Substitutions in an antibody Fv against a SnoaL-like domain-containing protein

The starting design is an antibody Fv that meets its target, a SnoaL-like domain-containing protein, with loops from both the heavy and light chains.

Target: MNTRDVVNRYYELANRGEWNAWTDLFAEDQVMQEQLAGRVEGRETLRSMMAGFPDMYAEFHNVPQHVVVDGEQAAVVSRITARTHGGDTITAEVANYFRIVDGRIRYMANFHDTAPFAVLSGA

Starting design: VH: QVQLQESGPGLVKPSQTLSLTCSFSGFPHDIFPPQIGWIRQPSGKGLEWLAYIIDEALKFYNPSLKSRLTISKDTSKNQVSLKITSVTAADTAVYFCARREANYLDYWGQGTLVTVSS VL: DIQMTQSTSSLSASVGDRVTITCRASQRIYNNLAWYQQKPGKAVKLLIYYASFLQSGVPSRFSGSGSGTDYTLTISSLQQEDFATYFCQQLSLSSITFGQGTKLEIK

Computed backbone of the complex, before any changes:
């Protein structure tokens, strides 16, 4: 898969909640810099982290709005809309940077405003 | 290299507010600042998580203690502070700060003892 | 909230023994589990993260295993410096909970 195909699959699988297939898009030695979780090293570490994701959100959507692809790099602005099991709603604009090598995500960085996620702390 | 150091009052009277400071340094330059949490241990007992802070907009508290806890961050001083209001003898413990990374705490301070006594 | 249980509070063993310390979560935690070593007068030390990954600088005699709700820390050949209290811990975005600790005493 080329860079655009991998990025499209990233959002497609996330929006379906297919987190094992989503994790398989990453290289074994991937690094993710995640706004809330911090640094996540390794695909299997990421798989363990995502296994609990359905317990965090009752509903989760991450819809791309702007996509820029240049060679093995991509930048995407997307909108997250999520609902907790307690009924709280989260909306956030997200910027993701991707580096895709040999058809897999080797590195990504995830940036967004943290204030919308304060409902997760029960604040 | 990496250092976390707790400072606190040592002795606090019941009903007062306990104030603790974690000073940190030596973390590698990274895209995101370090996330700092507070853990305590009463004598002869286990570890109890109190709070951690991602930034001033996003803080997490132990639900059983939330009404008494305030965590804050001073980025210019590389300090995170914790306040515990209305202390009792049950708040006597060693207080640790630690760096949260993903789903673990990889660096811990040495701890500071706080005694609540009349 | 997720309760972490270490059913053994104290354990005695000899140098060279294989020692296993157990930890049970009240619900599935998807390998989001860490093990810590605490010695008197020393900073708490991370040993194992994500149930089975060895932290840098930790001797290879330490290993972690488990899944679902049941997790173990194993010391393959106990050394005198391994006298300590061992804690398991789960961490999610909104919750951190520790086991009660297991004190390892060397005969």
């Amino acid at each position: 898969m080329n860079t655009r195909d991998v990025v499209n699959r990233y959002y497609e699988l996330a929006n379906r909640g297919e987190w094992n297939a989503w994790t398989d898009l990453f290289a074994e030695d991937q690094v993710m810099q995640e706004q809330l979780a911090g640094r996540v090293e390794g695909r299997e570490t990421l798989r363990s982290m995502m296994a609990g994701f359905p317990d965090m959100y009752a509903e989760f959507h991450n819809v791309p709005q702007h996509v820029v692809v240049d060679g093995e790099q991509a930048a995407v602005v997307s909108r997250i809309t999520a609902r907790t099991h307690g009924g709280d709603t989260i909306t956030a604009e997200v910027a993701n940077y991707f580096r895709i090598v040999d058809g897999r995500i080797r590195y990504m960085a995830n940036f967004h405003d943290t204030a919308p996620f304060a409902v997760l702390s029960g604040a | 290299q990496v250092q976390l150091q707790e400072s606190g009052p040592g002795l606090v009277k019941p009903s007062q507010t306990l104030s603790l400071t974690c000073s940190f340094s030596g973390f590698p330059h990274d895209i995101f600042p370090p996330q700092i949490g507070w853990i305590r241990q009463p004598s002869g007992k286990g570890l109890e998580w109190l709070a951690y802070i991602i930034d001033e907009a996003l803080k997490f508290y132990n639900p059983s203690l939330k009404s008494r806890l305030t965590i804050s961050k001073d980025t210019s001083k590389n300090q995170v502070s914790l306040k515990i209001t209305s202390v009792t003898a049950a708040d006597t413990a060693v207080y640790f700060c630690a760096r949260r990374e993903a789903n673990y705490l990889d660096y811990w301070g040495q701890g500071t003892l706080v005694t609540v006594s009349s | 909230d997720i309760q972490m249980t270490q059913s053994t509070s104290s354990l005695s063993a000899s140098v060279g023994d294989r020692v296993t310390i157990t930890c049970r979560a009240s619900q599935r935690i998807y390998n989001n589990l860490a093990w810590y070593q605490q010695k008197p007068g020393k900073a708490v030390k991370l040993l194992i993260y994500y149930a089975s990954f060895l932290q840098s600088g930790v001797p290879s005699r330490f290993s972690g295993s488990g899944s679902g709700t049941d997790y173990t820390l194993t010391i393959s050949s106990l050394q005198q410096e391994d006298f300590a209290t061992y804690f398991c811990q789960q961490l999610s975005l909104s919750s951190i909970t520790f086991g009660q600790g297991t004190k390892l005493e060397i005969k």

Residues are numbered sequentially along each chain, not by an antibody scheme. The first and third heavy loops lie along target Gln33 to Arg39, making several hydrogen bonds to its backbone, while the second covers target Thr114 to Ser121. The light chain rests mainly on the helical stretch from target Thr45 to Met56. All structures here, and all verdicts on binding, come from computation rather than measurement.

1. The variant combines light Asn32 to Asp, Tyr50 to Leu and Leu93 to Phe. Light Asn32 grazes target Ser48 and Met49, light Tyr50 rests on target Thr45 and Ser48, and light Leu93 meets target Leu36, Met56 and Leu120. Against the target, this form is predicted to perform far worse than the starting design, which remains the working design. It cannot be placed reliably, so no contacts show which substitution is responsible.

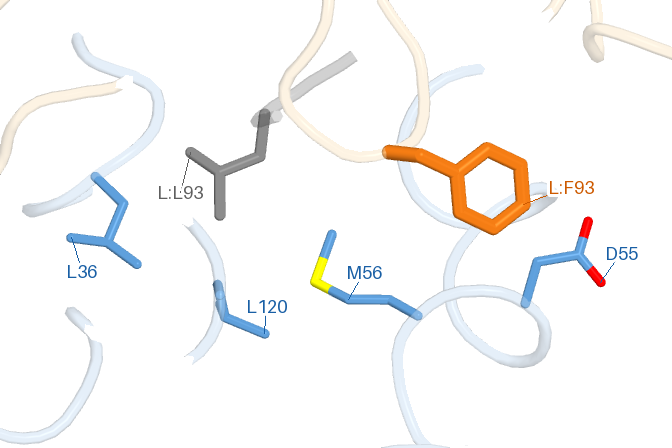
Light Leu93 to Phe, overlaid on the earlier pose, with the old side chain gray, the new one orange, and target Leu36, Asp55, Met56 and Leu120 blue. Dashes in these pictures mark polar contacts in a single prediction; only those that persist from model to model count as bonds in the text.

2. Heavy Lys59, whose backbone hydrogen-bonds to target Ser121, changes to His. This seems to hurt predicted binding and is dropped. The histidine only brushes target Ser121. A local backbone shift is possible, though the contacts do not show why the side chain matters.

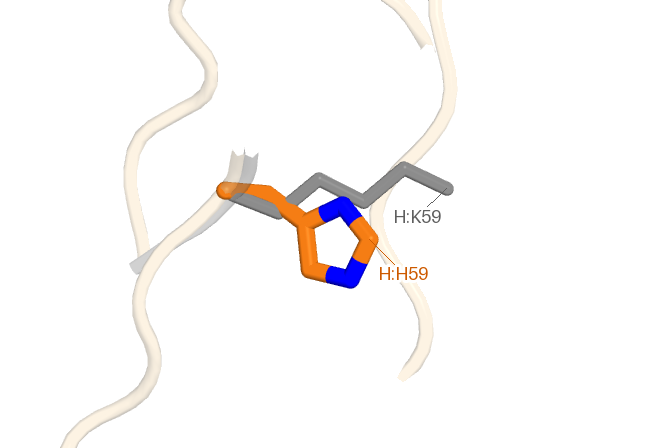
Heavy Lys59 to His, with no target residue near enough to draw.

3. Heavy Arg100 to Tyr comes with light Tyr30 to Asn and Asn32 to Arg. Heavy Arg100 bonds to the backbone of target Leu36, light Tyr30 contacts target Ala51, Gly52 and Asp55, and light Asn32 grazes target Ser48 and Met49. Predicted binding strength shrinks sharply, and the variant is discarded. No dependable pose emerges. Losing the arginine's hydrogen bond is one plausible cause among several.

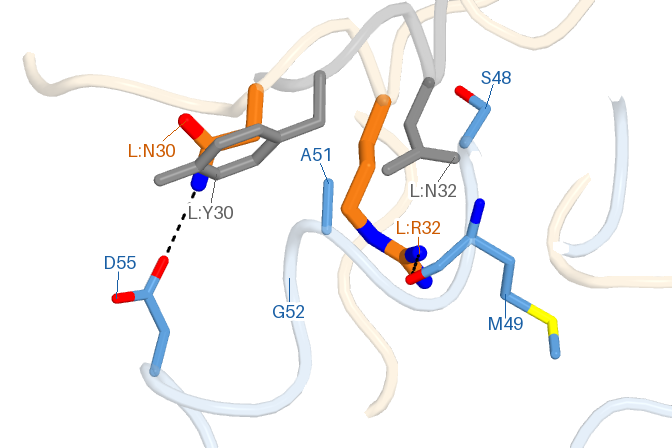
Light Tyr30 to Asn and Asn32 to Arg, with target Ser48, Met49, Ala51, Gly52 and Asp55.

4. Heavy His29 to Asp is paired with heavy Asn103 to Phe. The histidine has no stable target contact, and the asparagine just reaches target Met49. With both substitutions, binding is expected to be better, and this becomes the working design. Heavy Asp29 also lacks a stable contact, but heavy Phe103 packs against target Met49. An aromatic ring suits methionine's nonpolar side chain and may explain the gain, although neither change is tested alone.

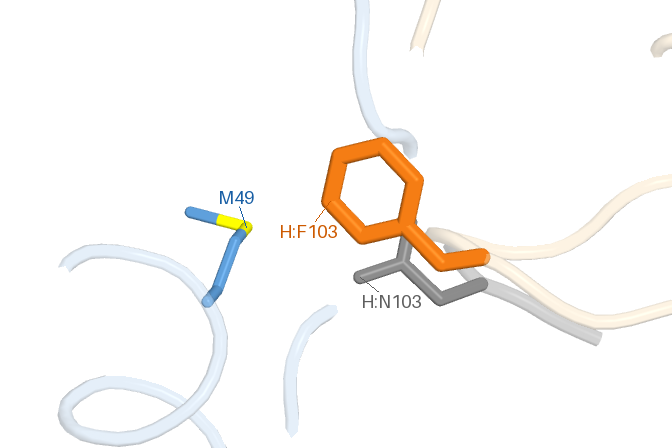
Heavy Asn103 to Phe, with target Met49.

5. Heavy Ile31 to Leu joins light Tyr30 to Ser and Asn32 to Gln. The isoleucine lies on target Gln33 and Phe111, the tyrosine covers target Ala51, Gly52 and Asp55, and the asparagine skims target Ser48. This form performs better in the prediction and becomes the working design. Heavy Leu31 keeps the same partners, while light Ser30 retains only target Ala51. Light Gln32 bonds to the backbone of target Ser48 and touches target Gly52, and heavy Phe103 adds target Ala37 and Met56. The longer amide's reach may help, but the gain belongs to the set.

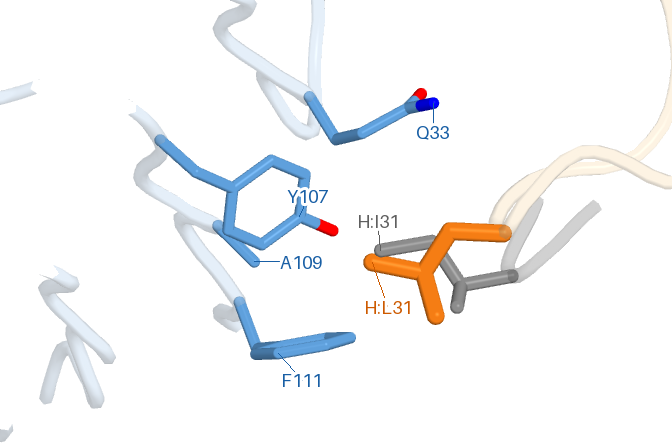
Heavy Ile31 to Leu, with target Gln33, Tyr107, Ala109 and Phe111.

6. The light chain takes Arg28 to Glu, Ser30 to Phe and Tyr49 to Phe. The serine sits on target Ala51, while the arginine and tyrosine graze target Asp55 and Thr45, respectively. The set seems binding-neutral in the model and is not kept. Light Glu28 has no stable contact, and neither phenylalanine finds a new partner. Light Gln32 gains a bond to the backbone of target Met49, perhaps offset by lost packing against target Gly52 and Met56.

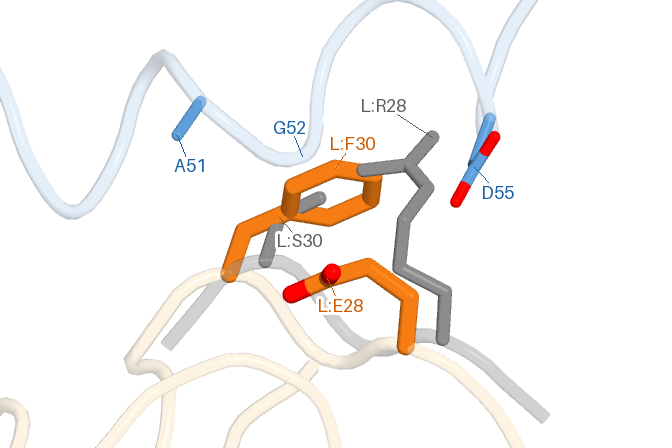
Light Ser30 to Phe and Arg28 to Glu, with target Ala51, Gly52 and Asp55.

7. Heavy Tyr104, which has no lasting contact with the target, changes to Lys. Computed binding strength grows, and the substitution enters the working design. The lysine makes no lasting contact either, so the contacts leave this gain unexplained.

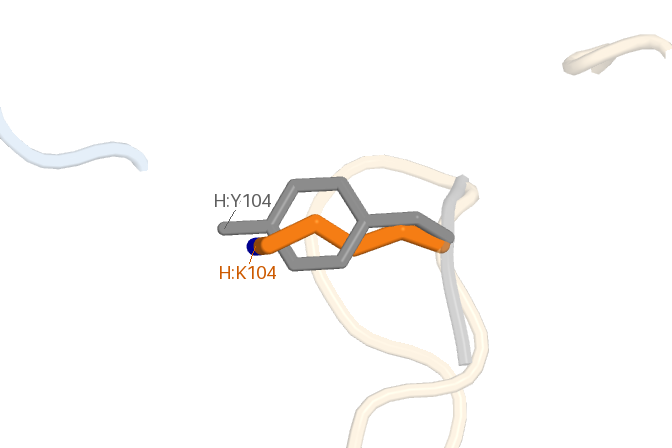
Heavy Tyr104 to Lys, with no target residue near enough to draw.

8. Heavy Phe32 to Leu replaces a ring lying against target Gln33, Glu34, Gln35 and Phe111. Binding is expected to be comparable, and the working design keeps Phe. Leucine reaches the same residues, suggesting that this packing does not require a ring.

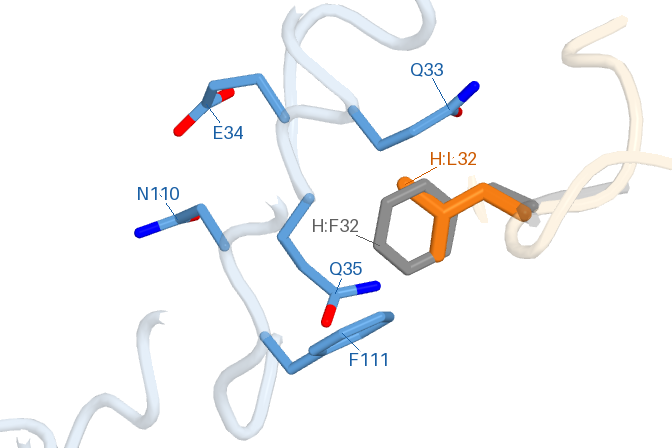
Heavy Phe32 to Leu, with target Gln33, Glu34, Gln35, Asn110 and Phe111.

9. Heavy Phe32 to Gln and Asp55 to Leu accompany light Phe53 to Asn. Heavy Phe32 covers the patch just described, heavy Asp55 hydrogen-bonds to target Thr114, and light Phe53 leans on target Glu44. This form is predicted to perform far worse and is dropped. The new amides make only glancing contacts, and heavy Leu31 loses target Gln33. Heavy Leu55 still touches target Thr114, but its side chain cannot hydrogen-bond. That loss may matter, though it is not isolated.

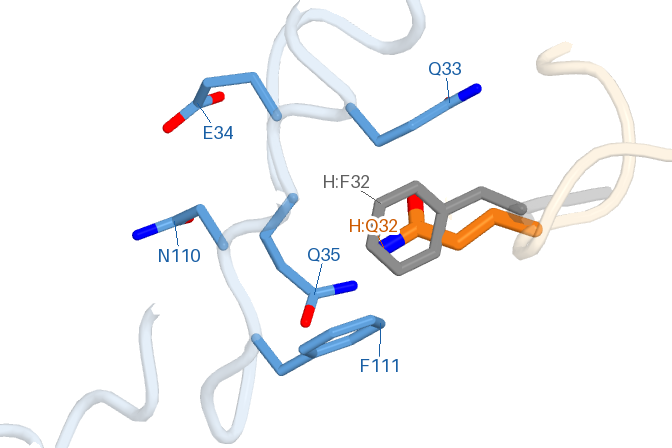
Heavy Phe32 to Gln, with target Gln33, Glu34, Gln35, Asn110 and Phe111.

10. The light chain takes Gln32 to Gly, Tyr50 to Phe and Phe53 to Asn. The glutamine holds target Ser48 and Gly52, the tyrosine covers target Thr45, Ser48 and Met49, and the phenylalanine meets target Glu44. Predicted binding seems unaffected, and the working design stands. Light Phe50 preserves the ring's packing, while light Gly32 and Asn53 touch little or nothing. New hydrogen bonds may compensate, from light Asn31 to the backbone of target Ser48 and Met49, and from light Ser30 to target Asp55.

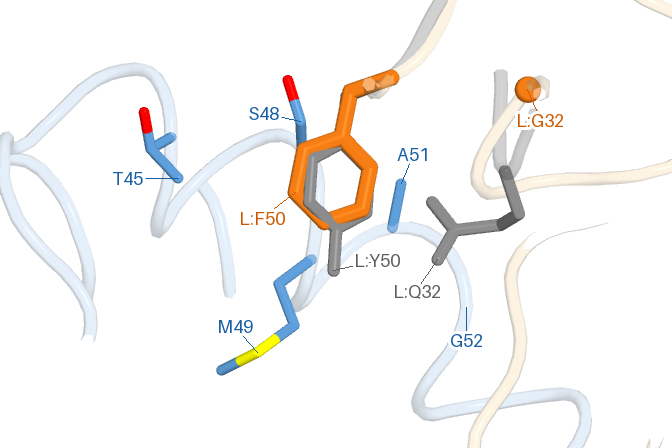
Light Tyr50 to Phe and Gln32 to Gly, with target Thr45, Ser48, Met49, Ala51 and Gly52.

11. Heavy Asp30 to Ser is paired with heavy Ala102 to Ile. In the working design, the aspartate bonds to target Gln33 and forms a salt bridge with target Arg39, and the alanine pairs backbone to backbone with target Ala37. Modelled binding strength falls steeply, so neither is kept. Heavy Ser30 merely grazes target Gln33. Heavy Ile102 keeps the backbone bond and packs against target Ala37 and Met49, but heavy Glu101 and Phe103 lose their packing with target Arg39 and Ala37, respectively. Both crowding and the missing salt bridge could contribute.

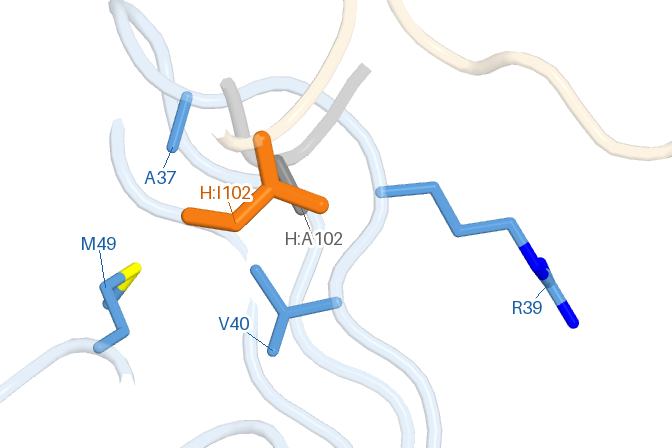
Heavy Ala102 to Ile, with target Ala37, Arg39, Val40 and Met49.

12. Light Ser94, which just reaches target Leu120, changes to Tyr. Binding is expected to be similar, and Ser stays. Light Tyr94 and Leu93 both now rest against target Leu120, so extra coverage there apparently adds little.

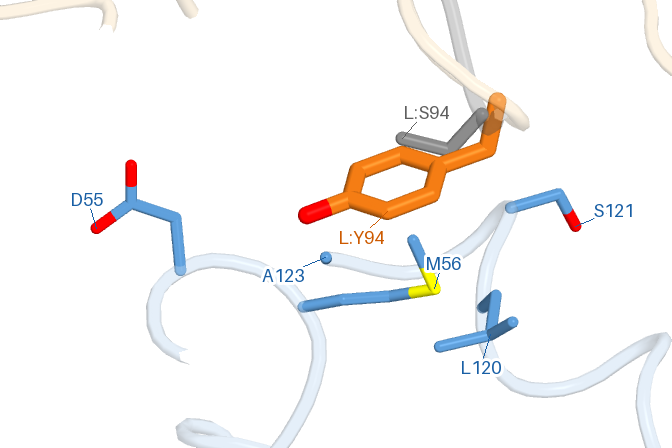
Light Ser94 to Tyr, with target Asp55, Met56, Leu120, Ser121 and Ala123.

13. Heavy Ala102, the backbone partner of target Ala37, changes to Val. This form performs far worse in the prediction and is discarded. Valine contacts target Val40 and Met49, but the backbone bond disappears. Heavy Glu101 and Phe103 lose the same packing as with isoleucine, and light Gln32 loses its bond to target Ser48. A branched side chain probably keeps this loop from seating closely.

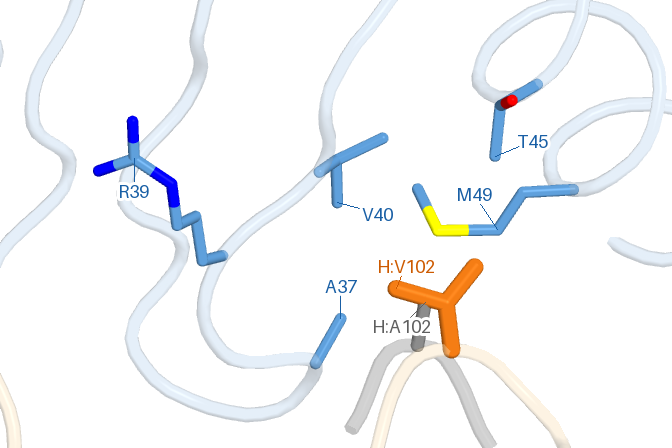
Heavy Ala102 to Val, with target Ala37, Arg39, Val40, Thr45 and Met49.

14. Heavy Leu31 to Thr comes with heavy Ala57 to Pro. The leucine touches target Gln33 and Phe111, and the alanine touches target Ala115. The pair looks neutral for computed binding and is not carried forward. Both new residues keep those partners, suggesting some tolerance. Heavy Lys59 and Lys66 gain hydrogen bonds to target Ser121 and Gly122, respectively, without evident benefit.

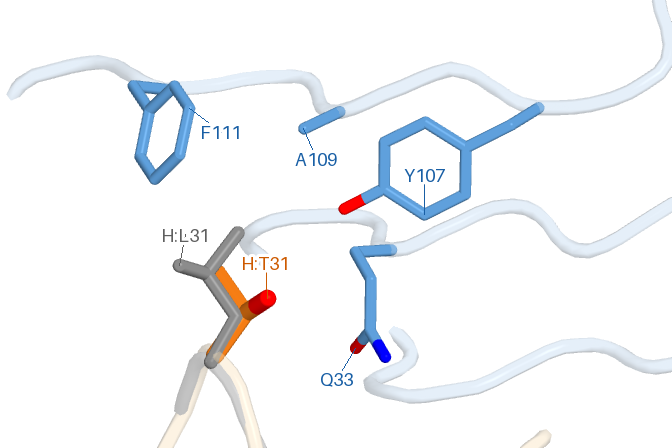
Heavy Leu31 to Thr, with target Gln33, Tyr107, Ala109 and Phe111.

15. Heavy Phe32 to Asn is combined with light Leu93 to Phe. The old ring covers target Gln33 to Gln35 and Phe111, and the leucine meets target Leu36 and Met56. Predicted binding strength persists, and the working design is unchanged. Heavy Asn32 only skims its patch. Light Phe93 keeps its partners and adds target Leu120, which heavy Phe60 loses. Either both substitutions are tolerated or their effects cancel.

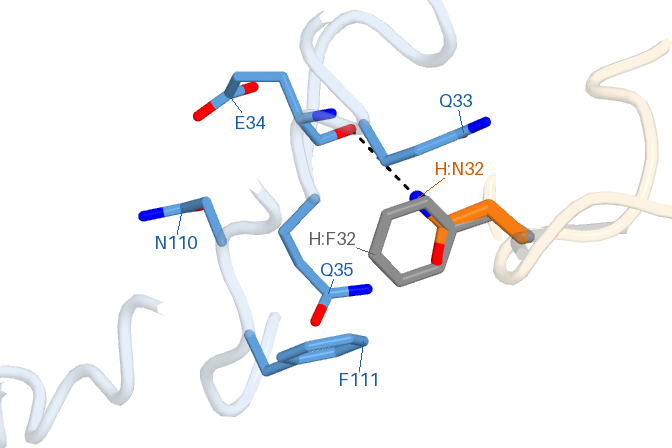
Heavy Phe32 to Asn, with target Gln33, Glu34, Gln35, Asn110 and Phe111.

16. Heavy Phe32 to Ser and Phe60 to Gln replace the ring beside target Phe111 and the ring on target Leu120 and Ser121. Binding is expected to be far poorer, and the variant is dropped. The model finds no trustworthy placement. Removing nonpolar packing at two separate patches may be too much, but the individual costs are unknown.

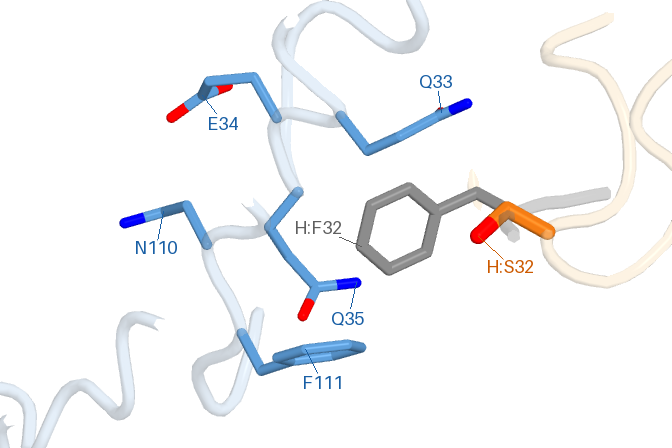
Heavy Phe32 to Ser, overlaid on the earlier pose, with target Gln33, Glu34, Gln35, Asn110 and Phe111.

17. Heavy Gln35 to Arg joins light Gln32 to Asn and Ile96 to Ser. Heavy Gln35 bonds to the backbone of target Leu36, light Gln32 holds target Ser48 and Gly52, and light Ile96 has no stable target contact. This form is predicted to perform worse and is not kept. Heavy Arg35 bonds to the backbone of target Gln35 and Leu36, and light Ser96 stays out of contact. The shorter light Asn32 loses its hydrogen bond, while heavy Phe103 and light Ser30 leave target Ala37 and Ala51, respectively. The loops may sit less well, though no one substitution can be blamed.

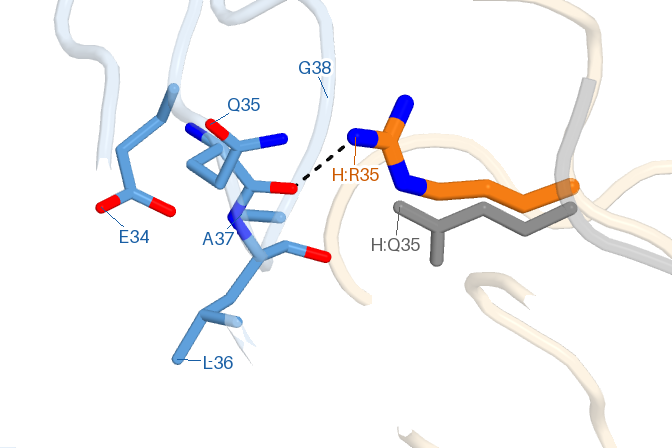
Heavy Gln35 to Arg, with target Glu34, Gln35, Leu36, Ala37 and Gly38.

The best design overall is variant 7, predicted to bind far better than the start. It carries heavy His29 to Asp, Ile31 to Leu, Asn103 to Phe and Tyr104 to Lys, with light Tyr30 to Ser and Asn32 to Gln.

Final design: VH: QVQLQESGPGLVKPSQTLSLTCSFSGFPDDLFPPQIGWIRQPSGKGLEWLAYIIDEALKFYNPSLKSRLTISKDTSKNQVSLKITSVTAADTAVYFCARREAFKLDYWGQGTLVTVSS VL: DIQMTQSTSSLSASVGDRVTITCRASQRISNQLAWYQQKPGKAVKLLIYYASFLQSGVPSRFSGSGSGTDYTLTISSLQQEDFATYFCQQLSLSSITFGQGTKLEIK

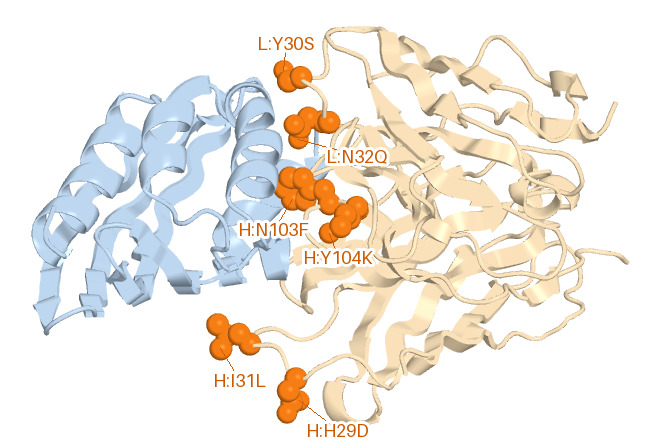
The final complex, with the target pale blue, the binder pale orange, and side chains that differ from the start as orange spheres.

The predictions favor a binder that fits closely along the backbone of target Leu36 to Arg39, hydrogen-bonding through heavy Gln35, Arg100, Glu101 and Ala102, with a small side chain at heavy 102. They favor rings at heavy 103 and light 50 around target Met49, and a nonpolar residue at light 93 against target Leu36 and Met56. The best design also has heavy Asp30 at target Arg39, heavy Asp55 at target Thr114, heavy Phe60 on target Leu120 and light Gln32 reaching target Ser48. Apart from heavy 102, support for these choices comes from combined substitutions or contacts alone.

Lysine is preferred over His at heavy 59 and over Tyr at heavy 104, for unclear reasons. Heavy 31 and 32 allow some variety, and added bulk at light 94 brings no predicted gain. The predictions argue against branched residues at heavy 102, against polar replacements for heavy Phe32 and Phe60 together, and against changing several established contacts at once when heavy Asp30, Asp55 or Arg100 is among them.